The target is an AraC family transcriptional regulator from an unclassified Paenibacillus, and the sequence used here may represent just one of its domains. The site is a largely helical surface, with some strand and loop, that mixes greasy side chains with polar and charged ones. The binder is a 63-residue minibinder that meets it with a helix, loops and a small sheet. All structures and binding outcomes described here come from computation, not from experiment.

Target sequence: MSISLETISRTRMAYVRQIGPYGPANKQAMETLKSWAHDQHLLSEASVLFGIPQDDPATTPPEACRYDACIVISDDFVFSGNDPVKEGELAGGDYLVYRIAHTAEAVMHAWTSIPGLVRDHGHAIADGPVMERYKGELLLRHQCELCIPVRKDANLR

Starting binder sequence: NDIEELFDKLPVLLYLKKAYDENGNPIIIAAFTDGYLVMDEDGTIKEISEDEFKRLEEISKNR

Backbone model:
């Protein structure tokens, strides 16, 4: 496992949104996205998918929480007009990227480690969601990534 | 193709929450597309059932 600082560019995406309490219901959003992406021939080693809990559950009513299942699409991709997905955009920014083994245990440990990890690397957590990123090339190596929005923390180091 | 199968079987974290067990000890519970986990105060992780996840979540609603 490794950690690095990355500036993620503004990125065009197709997404499926689940609104409601975060939990098992979010699975259907990811399954719908994956099924659509399969049918569009978008799944390859170059593919990048995200799972994004957009809202902070500590400050957002459960019924208003938004989970986005996302896939990066090219600027020249053309929607058919009756797709089960929506067009959207990742705004981008600075992220601490934590590359980990793609297992439930490693993902759980990574999520619980976020405050210490960000502080130990001289950053503060910025506004915005933590994102799970799934690159096809990394999945071939049984890896995935946790993207943590950060800003420089002048008060700590 | 192999990459499509890897995306099809993608375990995804759906939800993670600070919680408490029935003795009041702090725990972390997590739901994934393919199962549920609990982490105790010592960092030990074990698999739990969906029913146990819901039970722990319910215990913690009033804390």

Each variant is built from the best design so far, called the parent, and is compared with it.

The first variant changes binder Lys46 to Arg, at a fourth-strand position with no lasting contact with the target. The predicted effect on binding is neutral. Arginine finds no partner either, and although binder Leu16 loses touch with target Trp111, trading one positive side chain for another outside the interface seems to matter little. The parent stays.

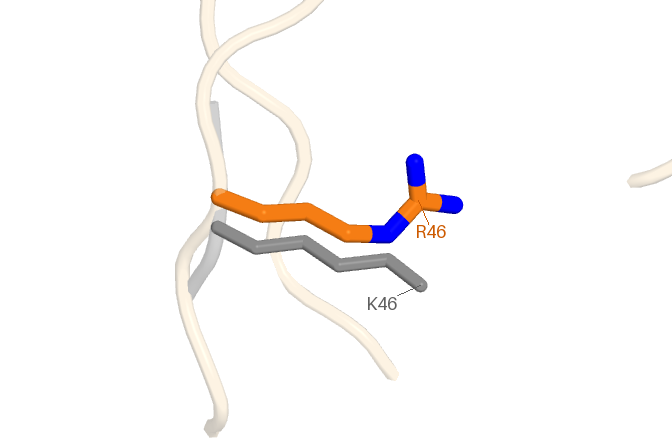
Lys46 to Arg, with the old side chain gray and the new one orange; target residues, blue in the close-ups, are too distant to be drawn here. Dashes in these pictures mark polar contacts in a single prediction; the text counts only contacts that most of the models share.

Next, binder Leu13 to Pro is paired with Met39 to Ile. Leu13, in a loop, rests against target Trp111 and makes a backbone hydrogen bond with target Glu132, while Met39, in the third strand, lies against target Met108, His109 and Thr112. The modelled complex is likely far looser than with the parent, and no reliable binding arrangement emerges. Proline lacks a backbone NH and restricts a loop's shape, and isoleucine has less reach than methionine, so either could be responsible. Neither is kept.

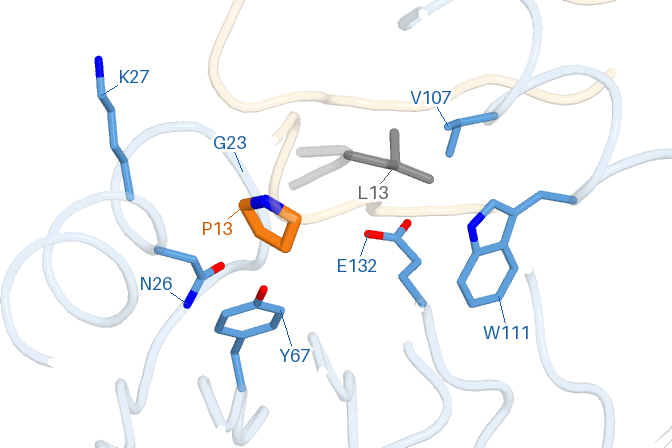
Leu13 to Pro, shown with target Gly23, Asn26, Lys27, Tyr67, Val107, Trp111 and Glu132.

Another pair is binder Phe7 to Asn and Leu37 to Val. From the helix, Phe7 nestles among target Leu43, Ser47, Leu49, Gly136 and Leu139, with a backbone hydrogen bond to target Lys34. Leu37, in the third strand, covers target Ala104, Glu105 and Met108. By the model's reckoning, this variant is a much weaker binder than the parent, and it cannot be placed on the target with confidence. A small polar amide probably fills the greasy pocket poorly, but the shorter valine may also contribute. Both are dropped.

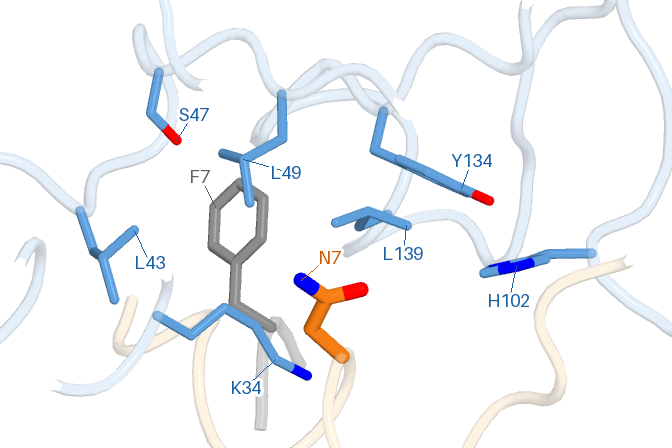
Phe7 to Asn, shown with target Lys34, Leu43, Ser47, Leu49, His102, Tyr134 and Leu139.

Binder Ile29 to Leu alters a second-strand residue that only grazes target Met108. With leucine in place, predicted binding is about the same as for the parent. The new side chain grazes Met108 too, which suggests that the target hardly senses its shape. The parent is unchanged.

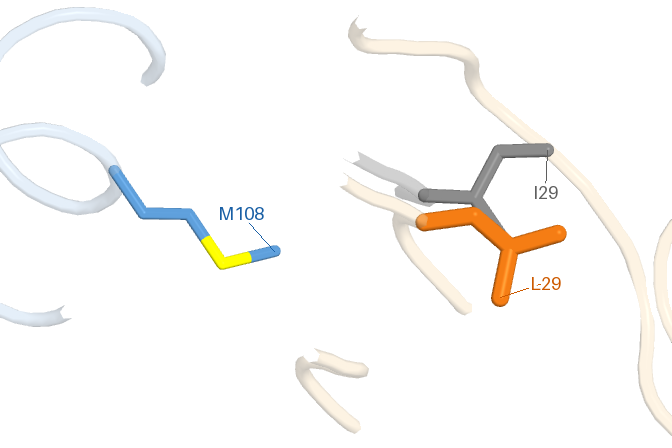
Ile29 to Leu, shown with target Met108.

Its neighbor, binder Ile28, sits against target Met108 and Thr112. Change Ile28 to Ala and what you get is no real shift in predicted binding. Alanine only brushes those residues, and binder Leu37 loses target Glu105, but binder Leu16 now reaches Met108, perhaps compensating. Bulk at position 28 appears dispensable, though the change is not adopted.

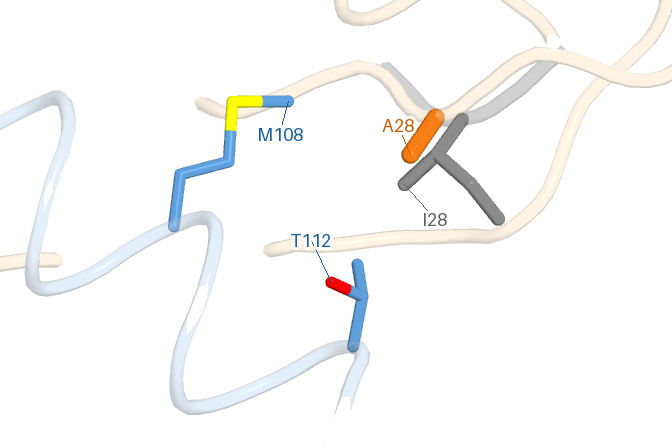
Ile28 to Ala, shown with target Met108 and Thr112.

Binder Leu6 to Ala trims a helix residue that leans on target Leu139 and Leu140. Against the target, this variant is predicted to perform better than the parent. Alanine retains only Leu139. Binder Leu10 shifts from target His102 to Met30, binder Pro11 loses its backbone hydrogen bond to His102, and binder Asp8 no longer lies near the like-charged target Glu31. The smaller side chain may let the helix settle differently and relieve that repulsion. This variant becomes the parent.

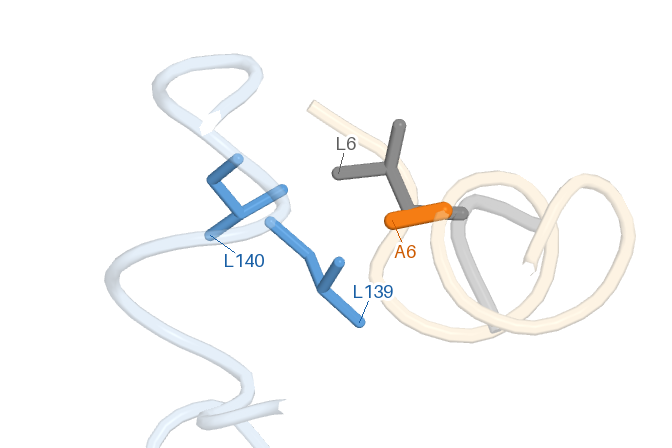
Leu6 to Ala, shown with target Leu139 and Leu140.

Binder Leu14 to Ile comes next, in the first strand. Leu14 touches the target in the starting design but has no consistent contact in the current parent. The computed effect on binding is strongly detrimental. Yet isoleucine meets target Pro24, Asn26 and Lys27, while binder Leu10 swings back from target Met30 to His102. These contacts do not explain the loss, and leucine stays.

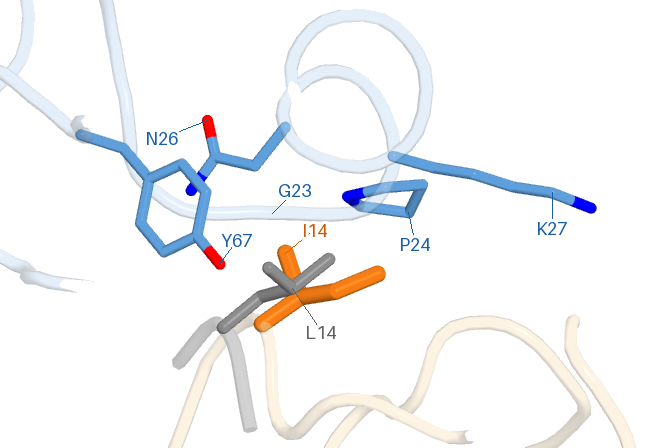
Leu14 to Ile, shown with target Gly23, Pro24, Asn26, Lys27 and Tyr67.

The following variant combines two loop changes, binder Val12 to Phe and Thr33 to Pro. In the parent, Val12 touches target Tyr67 and Thr33 touches target Lys27. The predicted complex is likely far tighter than with the parent. Phe12 keeps Tyr67 and extends to target Lys27, Met30 and Tyr134, forming a backbone hydrogen bond with Tyr134. Pro33 stays against Lys27 and adds a backbone hydrogen bond to it. Binder Pro11 gains target Thr103, and binder Leu14 meets Lys27 and bonds backbone to backbone with target Gly23, although binder Tyr36 leaves target Pro24.

The aromatic ring plausibly fills space that valine leaves empty, and proline may stiffen its loop in a useful shape. Because the changes arrive together, neither can be credited alone. Both enter the new parent.

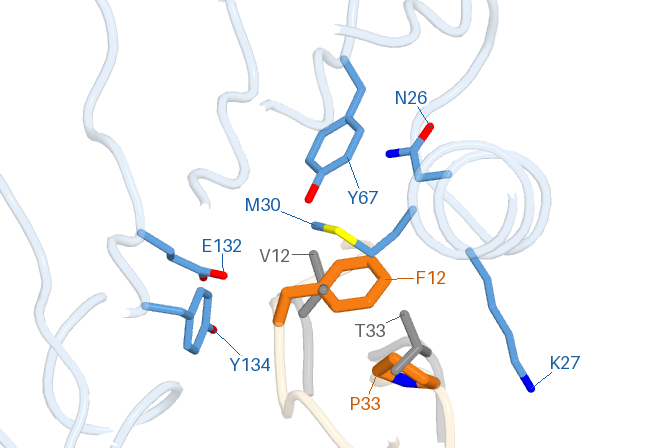
Val12 to Phe and Thr33 to Pro, shown with target Asn26, Lys27, Met30, Tyr67, Glu132 and Tyr134.

Binder Asp2 to Leu is then tried with Phe32 to Leu. Asp2, in the helix, skims target Leu140, while Phe32, in the second strand, spans target Ala104, Val107 and Met108. The model rates this variant a much weaker binder than the parent. Leu2 still only skims Leu140, and Leu32 keeps just Ala104. Target Lys27 also loses its contact with binder Leu14 and its hydrogen bond with binder Pro33. Removing the broad ring is the likelier cause, though that change is not tested separately. The pair is discarded.

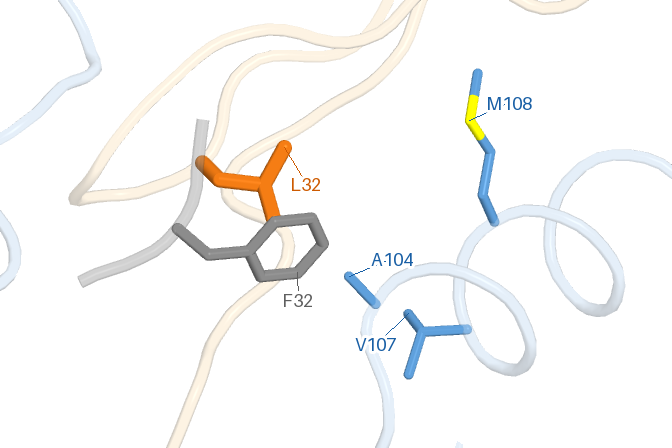
Phe32 to Leu, shown with target Ala104, Val107 and Met108.

Binder Ile3 to Val shortens a helix residue that contacts target Leu43, Ser44, Glu45, Gly136 and Leu140. With valine in place, binding is expected to be stronger than for the parent. Valine keeps Ser44, Gly136 and Leu140, while binder Glu4 loses its hydrogen bond and other contact with target His38. Lost contacts do not account for a gain, but a smaller nonpolar group may simply fit this spot more easily. Val3 is carried forward.

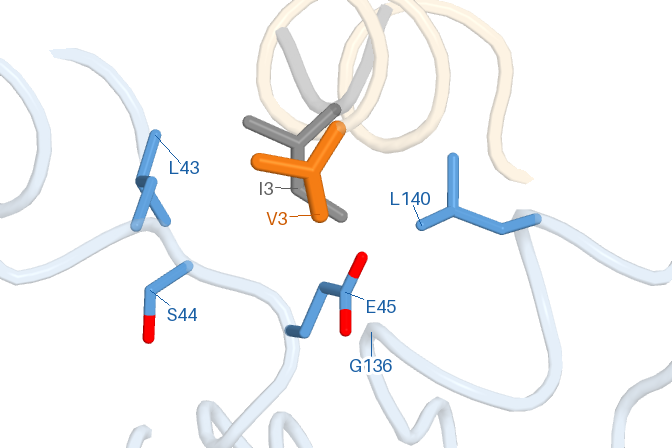
Ile3 to Val, shown with target Leu43, Ser44, Glu45, Gly136 and Leu140.

Binder Leu14 to Ile now returns in a different parent, where leucine lies against target Gly23, Asn26 and Lys27 and shares a backbone hydrogen bond with Gly23. Introduce isoleucine and what you get is no appreciable shift in computed binding. It touches only Gly23, without the hydrogen bond, while binder Phe12 picks up Asn26. The same change can thus be costly in one parent and harmless in another, perhaps because Phe12 and Pro33 now steady this region. Leucine is retained.

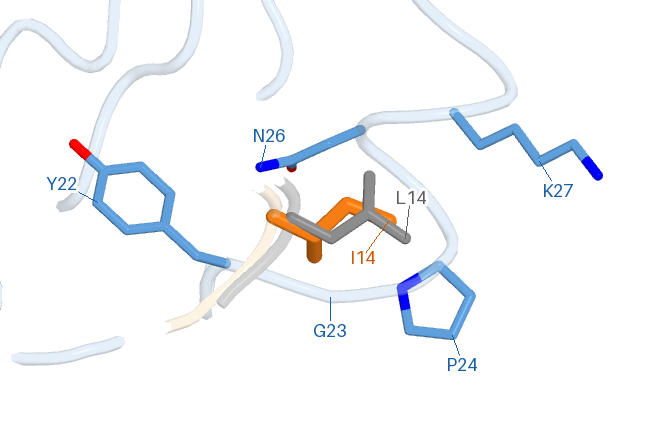
Leu14 to Ile, shown with target Tyr22, Gly23, Pro24, Asn26 and Lys27.

Binder Asn1 to Met alters the tip of the chain, which has no persistent target contact. In the prediction, this variant performs on par with the parent. Methionine brushes target Leu139, Leu140 and His142, and binder Phe7 gains target Tyr134. Glancing contacts from a chain end, which is often mobile, probably add little. The parent stands.

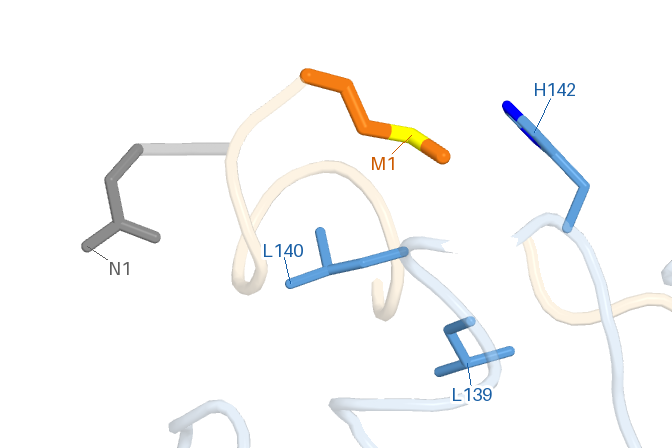
Asn1 to Met, with the old binder laid onto the new pose, shown with target Leu139, Leu140 and His142.

Binder Pro11 to Glu puts a charge in the loop after the helix, where proline rests against target His102, Thr103, Val107 and Tyr134. The modelled effect on binding is neutral. Glu11 touches target Thr103 and Ala104 and makes backbone hydrogen bonds with His102 and Tyr134. Binder Leu10 gains target Met30 and binder Met39 gains target His109, but binder Phe12 loses its bond to Tyr134. Gains and losses seem to cancel, and proline stays.

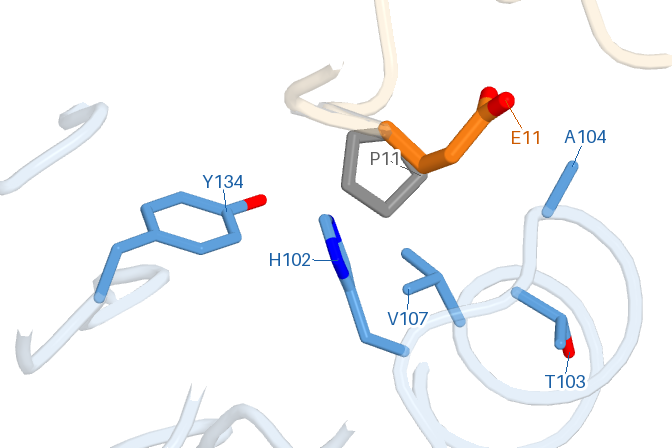
Pro11 to Glu, shown with target His102, Thr103, Ala104, Val107 and Tyr134.

Binder Leu37 to Ile reshapes the side chain covering target Ala104, Glu105 and Met108. The computed complex is likely looser than with the parent. Isoleucine keeps Ala104 and Met108 but misses Glu105. Branching next to the backbone may fit poorly here, which would also agree with the earlier variant containing valine. The Glu105 contact alone is unlikely to explain it, since Ile28 to Ala loses that too without predicted harm. Leu37 remains.

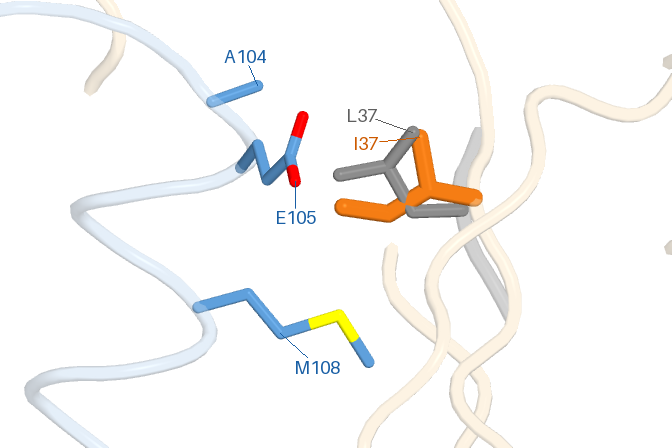
Leu37 to Ile, shown with target Ala104, Glu105 and Met108.

Binder Pro11 to Asp places a shorter acid where proline meets target His102, Thr103, Val107 and Tyr134. By the model's estimate, this variant is as good a binder as the parent. Aspartate reproduces glutamate's contacts and the shifts around them, and binder Leu37 also slips off target Glu105. The position appears to accept either nonpolar contact or hydrogen bonding. The parent is kept.

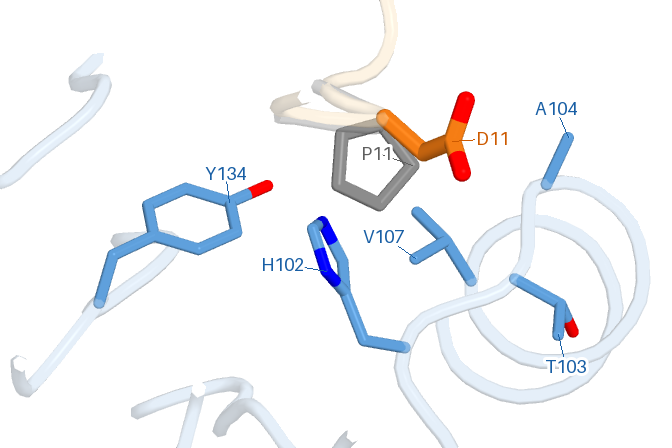
Pro11 to Asp, shown with target His102, Thr103, Ala104, Val107 and Tyr134.

Binder Ala30 to Asp changes a second-strand residue that sits against target Met108. With aspartate in place, predicted binding is far weaker than for the parent. Asp30 still touches Met108 and binder Met39 gains target His109, but binder Pro11 loses target Val107, and both Pro11 and binder Phe12 lose close contact with target Tyr134. Pressing a charge against methionine probably strips it of water without supplying a partner, and may displace the loop. Alanine stays.

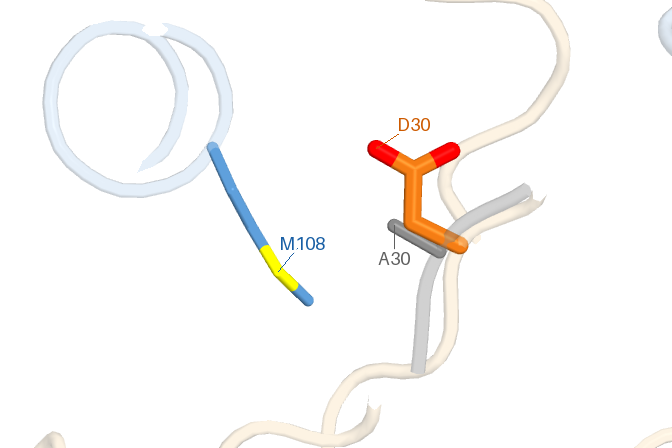
Ala30 to Asp, shown with target Met108.

Binder Leu13 to Ser replaces the residue that lies against target Trp111 and makes a backbone hydrogen bond with target Glu132. Make this change and what you get is a steep decline in predicted binding. Serine keeps the backbone bond and adds another hydrogen bond to Glu132, but gives up Trp111. Binder Pro11 loses target Thr103 and Val107, and binder Phe12 loses its bond to target Tyr134. Leucine probably anchors the loop against the tryptophan in a way that an extra hydrogen bond cannot replace, a reading consistent with the earlier proline variant. The change is not kept.

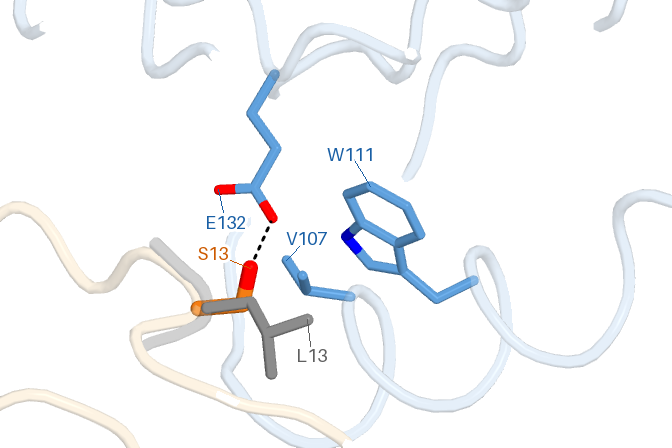
Leu13 to Ser, shown with target Val107, Trp111 and Glu132.

The best design overall carries Leu6 to Ala, Val12 to Phe, Thr33 to Pro and Ile3 to Val. It is predicted to bind far better than the starting design, with a confidently modelled interface.

Final binder sequence: NDVEEAFDKLPFLLYLKKAYDENGNPIIIAAFPDGYLVMDEDGTIKEISEDEFKRLEEISKNR

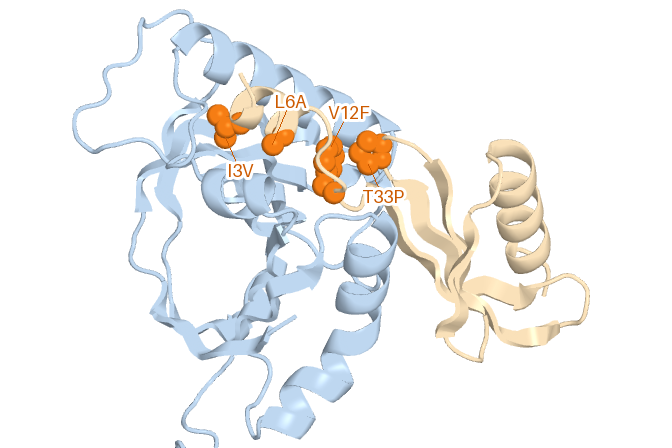
The final complex, with the target pale blue, the binder pale orange and the side chains that differ from the start as orange spheres.

For this target, the predictions favor well-fitted nonpolar side chains supported by backbone hydrogen bonds. On the binder's helix, they favor small residues, Val3 and Ala6, beside target Leu139 and Leu140, with Phe7 in the pocket lined by target Leu43 and Leu49. In the loops, they favor binder Leu13 against target Trp111, and the combination of Phe12 and Pro33 around target Lys27, Met30 and Tyr134. On the sheet, they favor small, uncharged Ala30, aromatic Phe32 and Leu37 over target Ala104, Val107 and Met108. The evidence for Phe7 and Phe32 comes only from paired changes.

Binder positions 1, 11, 28, 29 and 46 tolerate the changes tried, while leucine is the safer choice at 14. The predictions argue against a negative charge at binder position 30, a small polar residue at 13, branching next to the backbone at 37, and probably the loss of either ring at 7 or 32.